# Single-residue swaps in an antibody Fv modelled against a PqqD family protein

The target was a PqqD family protein from Brevibacillus antibioticus.

Target sequence: MNLKYKIMETVSSVDIDGQRYLMDSKTANYFSLDPISIYVWEMLKESNDFETIVIRVVAEYNAQKEDVIVDIQSFIHDLIENGLLKVVS

Starting Fv, with heavy chain (HC) and light chain (LC) each numbered sequentially: VH: EVKLVESGPELKKPGETVKISCKASGFTLGSKAINWVKQAPGKGLKWMGWINLGTGVLTYADDFKGRFAFSLETSASTAYLQINNLKNEDTATYFCARRPPKEGPLGYWGQGTTLTVSS VL: DIVMTQAPATLSVTPGDRVSLSCRASQSILNFLYWYQQKSHESPRLLLKYATQSVSGIPSRFSGSGSGSDFTLTINSVEPEDVGMYYCQNDNIGIYTFGGGTKLEIK

The predicted pose of the binder on its target:
Amino acid sequence: MNLKYKIMETVSSVDIDGQRYLMDSKTANYFSLDPISIYVWEMLKESNDFETIVIRVVAEYNAQKEDVIVDIQSFIHDLIENGLLKVVS
Amino acid sequence: EVKLVESGPELKKPGETVKISCKASGFTLGSKAINWVKQAPGKGLKWMGWINLGTGVLTYADDFKGRFAFSLETSASTAYLQINNLKNEDTATYFCARRPPKEGPLGYWGQGTTLTVSS
Amino acid sequence: DIVMTQAPATLSVTPGDRVSLSCRASQSILNFLYWYQQKSHESPRLLLKYATQSVSGIPSRFSGSGSGSDFTLTINSVEPEDVGMYYCQNDNIGIYTFGGGTKLEIK
């Protein structure tokens, strides 16, 4: 289960007062990102696959792999459901 | 209380069109996506796809690209499943279902809408 | 596409039996595996999430095991009200696949 993702071209990111937001020009929606989500977002921009993102988050935050898997899956799932990201094989 | 309430049973003839509704109500902290699931008589569950009630973003499962259309009425918190050019194999119960936060993909289910397509 | 295979198709048991239902994925799906129960004339009900995790309001006699491609739902002591269909389901991050189901019935 080693999927790759593509950020939709309507999506941009912006920092406002130290807080990162994703903006979607098609829906006019904004999404705030916490620090771990910012880290994951940057790796999605670099075309990293799901398993690589897990490995990097575990190492960067010294986190439990099982918790990281669930959190990243949930975040990526939310991005896809909001039309910010799509799966490319 | 999170509730998904579907429209009532439908009896149709081949070639006709049906539109099934799923009204969402109650407090939710999770995904706004409404999933559609088909269950033919005596058969298992088959995922059809989802539509996000907030954004209108949607996905169809491969077997449901064609005669099937998801739509929404955001002001009524209602998702719709439309099936065009009905065929006998469309006879089934159609469920809507919703993902709660971190509970799993389909923690909330409607009661199902029975569709019968018969000559 | 991911294929989910359940076995057996039908399982006939006596109340009190410990039973196990199998679900296999055609490739590794990590722990993105969920179990559902569907009683006659009812909507499906989520039993277990992430292969092994309990769901609020579900009796403790239901437990899950496995990861990767081989998963098991265990009912520790079957009750008469457990009669119904049991489905496993993979969530490939927004693309869902159900198994064919196992029918549990009482002898």

All structures and all effects on binding described here came from calculation, not experiment.

## Step 1: HC p.Lys102Ser

HC Lys102, in CDR-H3, had no stable contact with the target. Replacing it with serine left predicted binding essentially unchanged, and the starting Fv remained the working design. The serine only grazed target Val70 and Ser74, suggesting that neither side chain contributed much.

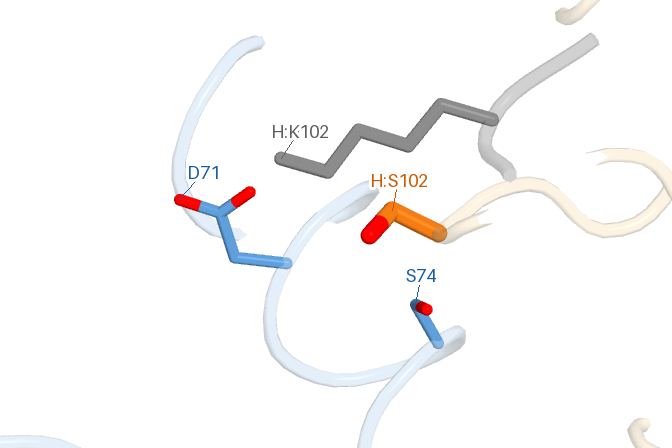
HC p.Lys102Ser near target Asp71 and Ser74, with the old side chain in gray, the new one in orange and target residues in blue. In every panel, a dashed line is a polar contact in that particular model; the text follows the consensus of the predictions, so the two can differ.

## Step 2: LC p.Tyr96His

LC Tyr96, in CDR-L3, lay against target His77 and hydrogen-bonded to it. The predicted effect of histidine was neutral, and the swap was not kept. The shorter ring made only marginal contact with target His77, so the tyrosine's hydrogen bond appeared dispensable.

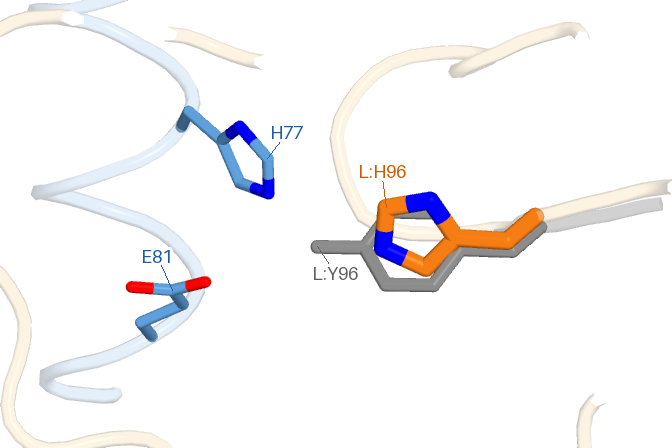
HC and LC aside, the close-up shows LC p.Tyr96His with target His77 and Glu81.

## Step 3: LC p.Phe32Tyr

LC Phe32, in CDR-L1, rested against target Met1, Phe50, Ile69 and Gln73, a largely nonpolar patch. Tyrosine was disfavored by the calculation and was dropped. It retained those contacts and added a hydrogen bond to the backbone of target Ile69, but LC Asp91 lost its bond to target His77. Accommodating the extra hydroxyl may have cost more than the new bond returned.

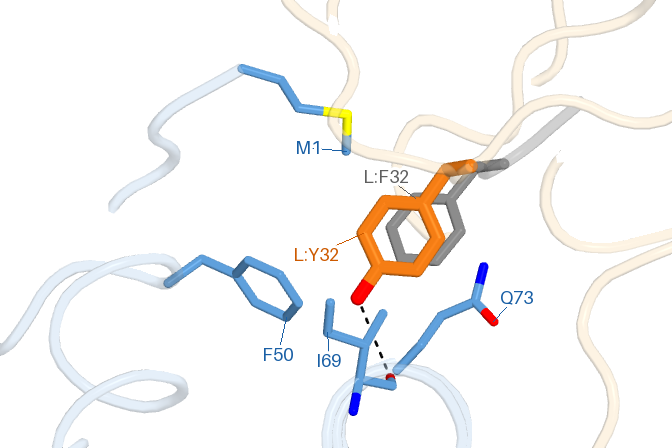
LC p.Phe32Tyr among target Met1, Phe50, Ile69 and Gln73.

## Step 4: HC p.Ala33Tyr

The methyl group of HC Ala33, in CDR-H1, touched target Glu81. Tyrosine produced a large predicted loss, and alanine stayed. The variant could not be placed reliably on the target, so its contacts were unknown. A bulky ring probably lacked room where HC Ser31, Trp50, Asn52 and Arg99 already surrounded the glutamate.

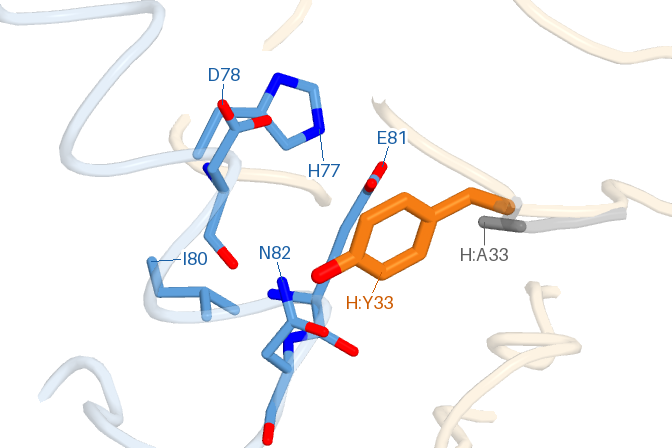
HC p.Ala33Tyr, with the variant laid onto the earlier design's pose, near target His77, Asp78, Ile80, Glu81 and Asn82.

## Step 5: LC p.Asp91Tyr

LC Asp91, in CDR-L3, formed hydrogen bonds with target Gln73 and His77, one helical turn apart. The swap to tyrosine was computed to be strongly unfavorable and was discarded. No dependable binding geometry emerged. Exchanging a compact hydrogen-bond acceptor for a large aromatic group plausibly disrupted the fit against this polar helix face.

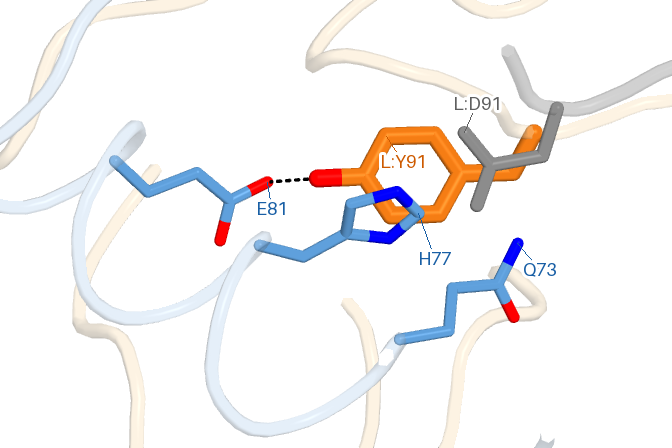
LC p.Asp91Tyr with target Gln73, His77 and Glu81.

## Step 6: HC p.Ala33Asp

HC Ala33, the small neighbor of target Glu81, was next changed to aspartate. This was predicted to diminish binding, and the working design stood. The modelled arrangement was again uncertain, although repulsion between adjacent carboxylates was a reasonable explanation. Together with the tyrosine result, this suggested a site suited to a small, uncharged residue.

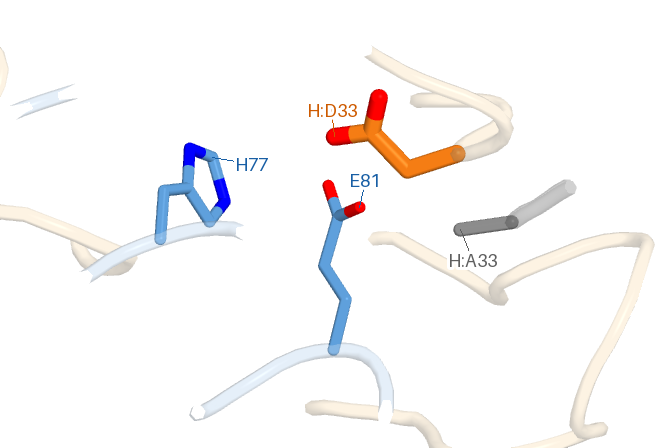
HC p.Ala33Asp beside target His77 and Glu81.

## Step 7: HC p.Pro105Tyr

HC Pro105, in CDR-H3, made no persistent contact with the target. The predicted effect of tyrosine was positive, and this variant became the working design.

The tyrosine did not engage the target either. Elsewhere, the HC Lys102 backbone gained a hydrogen bond to target Gln73, LC Leu30 reached target Glu51, and LC Asn92 shifted from target Met1 to Leu3. LC Asp91 gave up its bond to target Gln73. The benefit was presumably indirect, perhaps because removing proline's backbone constraint let the loop settle differently.

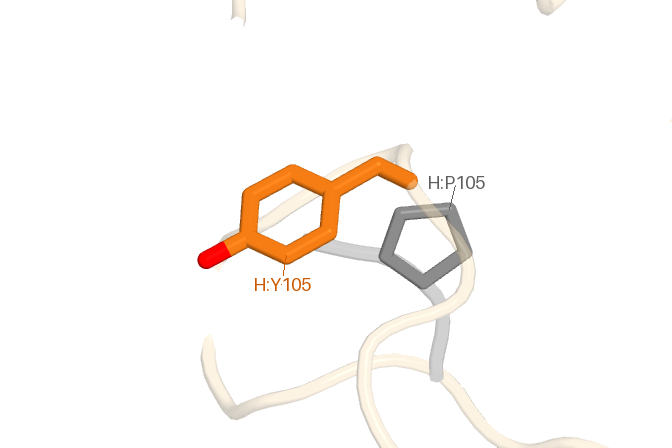
HC p.Pro105Tyr, with no target residue close enough to be drawn.

## Step 8: LC p.Tyr50Glu

LC Tyr50, in CDR-L2, leaned on target Val70. Glutamate brought a predicted loss and was not adopted. It still touched the valine, but the HC Lys102 bond to target Gln73 and the LC Leu30 contact with target Glu51 disappeared, while LC Asp91 regained its bond to target Gln73. A charged group was probably a poorer cover for the nonpolar valine than an aromatic ring.

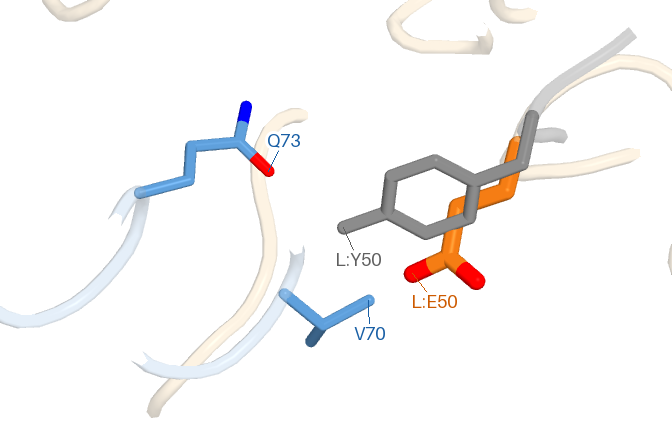
LC p.Tyr50Glu next to target Val70 and Gln73.

## Step 9: HC p.Ser31Tyr

HC Ser31, in CDR-H1, donated a hydrogen bond to target Glu81. Tyrosine here was computed to be unfavorable, so serine was retained. The ring lost that bond and merely brushed target Asn82. HC Arg99 and LC Tyr96 gained hydrogen bonds to target His77, while HC Lys102 lost its bond to target Gln73. These scattered changes suggested that the bulkier residue had shifted the binder's seating.

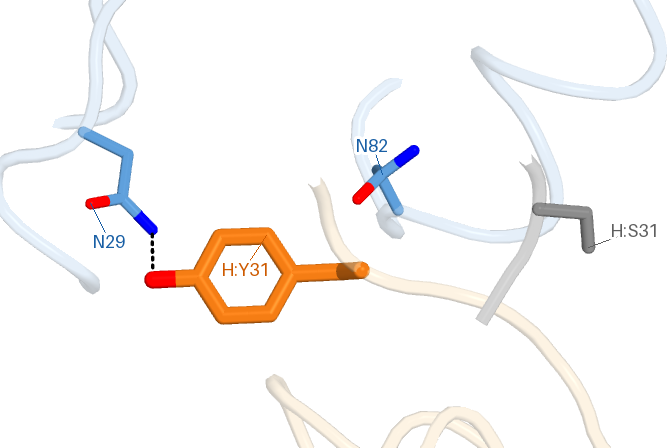
HC p.Ser31Tyr, with the old binder laid onto the new pose, near target Asn29 and Asn82.

## Step 10: LC p.Phe32Leu

LC Phe32, still in contact with target Met1, Phe50, Ile69 and Gln73, was changed to leucine. The swap was predicted to boost binding greatly and joined HC Tyr105 in the working design.

Leucine kept the nonpolar partners but no longer touched target Gln73, which gained a hydrogen bond with the HC Gly104 backbone. HC Asn52 moved its bond from the backbone of target Glu81 to the side chain, HC Thr55 met target Asn82, and HC Val57 left target Gly83. A smaller hydrophobic residue may have filled the patch while leaving the glutamine room to pair with CDR-H3. The earlier result with the larger tyrosine fitted this reading.

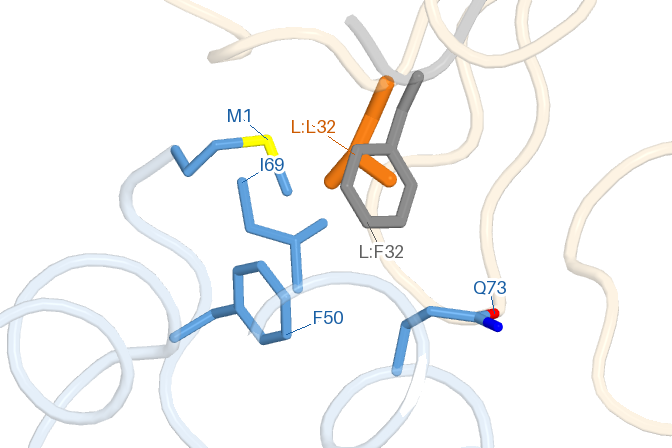
LC p.Phe32Leu among target Met1, Phe50, Ile69 and Gln73.

## Step 11: HC p.Ser31Asp

HC Ser31, hydrogen-bonded to target Glu81, was replaced with aspartate. The calculation showed no appreciable preference, and the working design was unchanged. Aspartate made no lasting target contact, but HC Lys32 formed a salt bridge with target Asp78 and the HC Ala33 backbone bonded to target Glu81. These may have compensated for the lost serine bond, and the position seemed more sensitive to bulk than to charge.

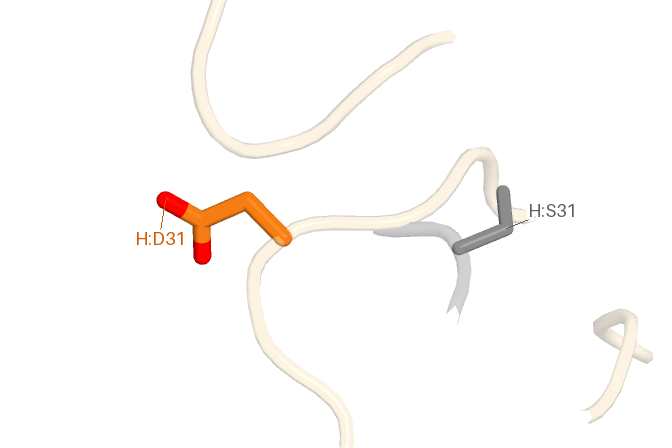
HC p.Ser31Asp, with the old binder laid onto the new pose and no target residue close enough to be drawn.

## Step 12: HC p.Arg99Asn

HC Arg99, in CDR-H3, lay along target His77 and formed a salt bridge with target Glu81. The predicted effect of asparagine was strongly negative, and arginine was kept. Asparagine still hydrogen-bonded to the glutamate but supplied neither the charge nor the histidine contact. HC Ala33 and Trp50 also lost touch with target Glu81, and HC Asn52 reverted to its backbone. The long, cationic side chain therefore appeared to anchor this whole cluster.

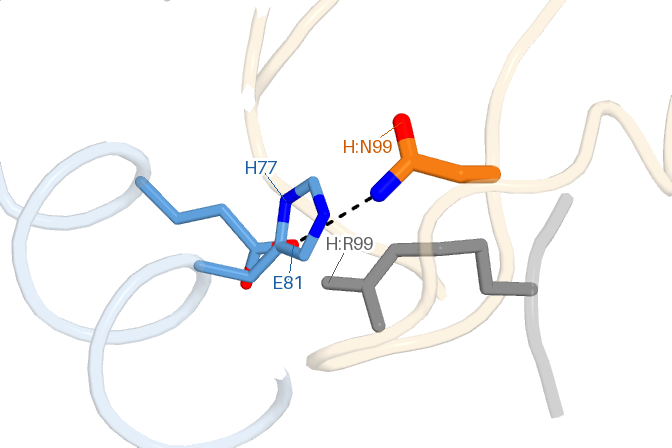
HC p.Arg99Asn with target His77 and Glu81.

## Step 13: HC p.Gly104Gln

HC Gly104, in CDR-H3, bonded to target Gln73 through its backbone. Glutamine was disfavored by the calculation and was set aside. Its side chain contacted target Gln73 and hydrogen-bonded to target His77, and LC Tyr50 and Asp91 both gained bonds to target Gln73. However, the backbone bonds from HC positions 102 and 104 were both lost. Glycine probably allowed a close approach of the loop that the added side-chain interactions could not replace.

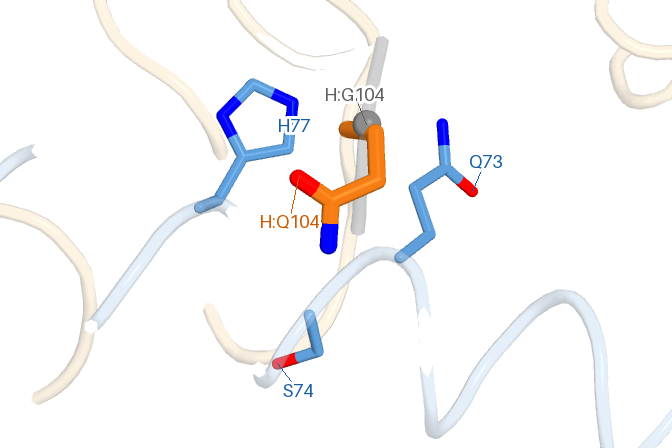
HC p.Gly104Gln against target Gln73, Ser74 and His77.

## Step 14: HC p.Leu106Phe

HC Leu106, in CDR-H3, had no consistent partner on the target. Phenylalanine gave neither a predicted gain nor a loss and was not carried forward. It too stayed off the target. HC Lys102 picked up target Ser74, while the HC Gly104 bond to target Gln73 and the HC Ala33 contact with target Glu81 lapsed, apparently at little net cost.

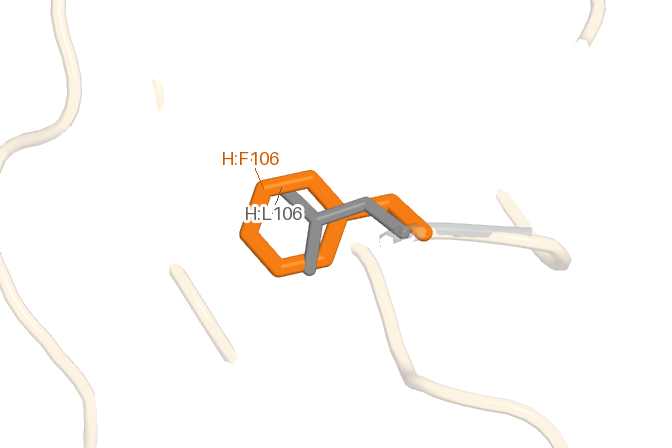
HC p.Leu106Phe, with no target residue near enough to be drawn.

## Step 15: HC p.Glu103Ser

HC Glu103, in CDR-H3, only skimmed target Gln73. With serine, computed binding stayed about level, so the working design kept glutamate. Serine was similarly peripheral, lightly touching target Gln73 and His77. HC Lys102 traded its backbone bond to target Gln73 for a salt bridge with target Asp71, an exchange that may have roughly balanced.

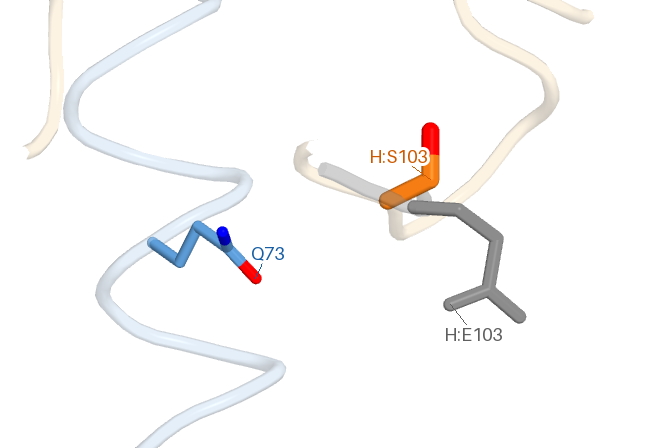
HC p.Glu103Ser near target Gln73.

## Step 16: LC p.Ile93Val

LC Ile93, in CDR-L3, nestled against target Met1, Phe50, Gln73 and Ile76. Shortening it to valine had a negligible predicted effect, and isoleucine remained. Valine lost target Met1, preserved the other contacts and gained a backbone hydrogen bond to target Tyr5. Either branched hydrophobic residue seemed adequate for this mostly nonpolar surface.

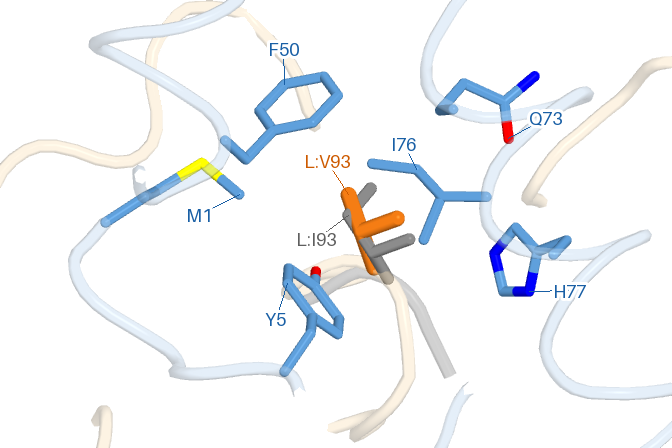
LC p.Ile93Val with target Met1, Tyr5, Phe50, Gln73, Ile76 and His77.

## Step 17: LC p.Asp91Leu

In the working design, LC Asp91 hydrogen-bonded to target His77. Leucine was predicted to diminish binding sharply and was rejected. It rested against the histidine without bonding to it, although its backbone bonded to target Gln73. HC Thr55 lost its contacts with target Glu81 and Asn82, and a new salt bridge from HC Arg99 to target Asp78 did not make up the deficit. As with tyrosine, the likely problem was a larger, less polar group where the histidine had been paired with a carboxylate.

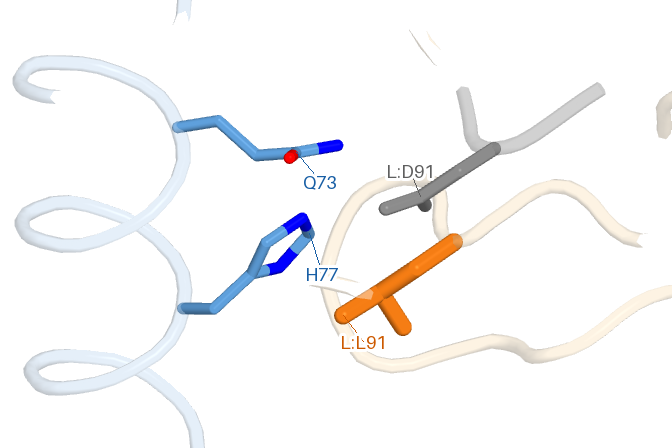
LC p.Asp91Leu beside target Gln73 and His77.

## The resulting design

The best design overall was HC p.Pro105Tyr + LC p.Phe32Leu. It showed a large predicted gain over the starting Fv, and its interface was modelled with confidence.

Final sequence: VH: EVKLVESGPELKKPGETVKISCKASGFTLGSKAINWVKQAPGKGLKWMGWINLGTGVLTYADDFKGRFAFSLETSASTAYLQINNLKNEDTATYFCARRPPKEGYLGYWGQGTTLTVSS VL: DIVMTQAPATLSVTPGDRVSLSCRASQSILNLLYWYQQKSHESPRLLLKYATQSVSGIPSRFSGSGSGSDFTLTINSVEPEDVGMYYCQNDNIGIYTFGGGTKLEIK

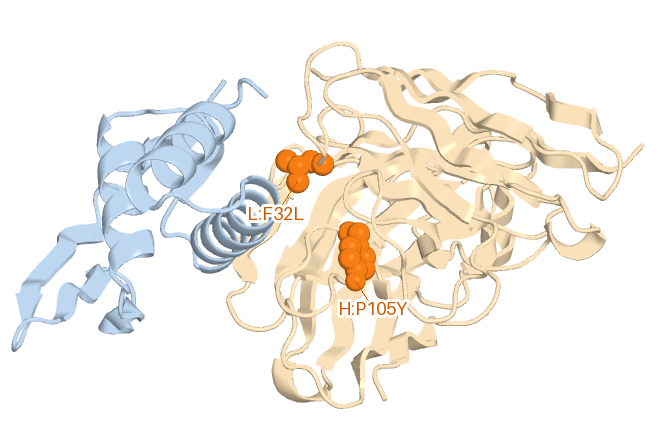
The whole final complex, with the target in pale blue, the binder in pale orange and side chains that differ from the start as orange spheres.

## What the predictions favored for this target

The predictions favored a binder that met a polar helix face with matching charges and hydrogen bonds. Target Glu81 called for a long, positive side chain at HC Arg99 and a small, uncharged neighbor at HC Ala33, with HC Trp50, Asn52 and Thr55 completing the modelled enclosure. Target His77 was best paired with the compact carboxylate of LC Asp91. Target Gln73 suited backbone bonds from CDR-H3, with glycine at HC 104. Tyrosine was preferred to proline at HC 105, probably through loop shape.

The adjoining nonpolar patch of target Met1, Phe50, Ile69 and Ile76 favored moderately sized aliphatic residues: leucine at LC 32 and isoleucine or valine at LC 93. Over target Val70, the aromatic LC Tyr50 was preferred to an acid. HC 102, 103 and 106 and LC 96 tolerated the swaps tested.

The calculations argued against tyrosine at HC 31, HC 33, LC 32 or LC 91, acidic residues at HC 33 or LC 50, and removal of the charge at HC 99 or LC 91. Extra hydrogen bonds did not by themselves improve predicted binding, and a swap was better judged by its effect on the whole interface.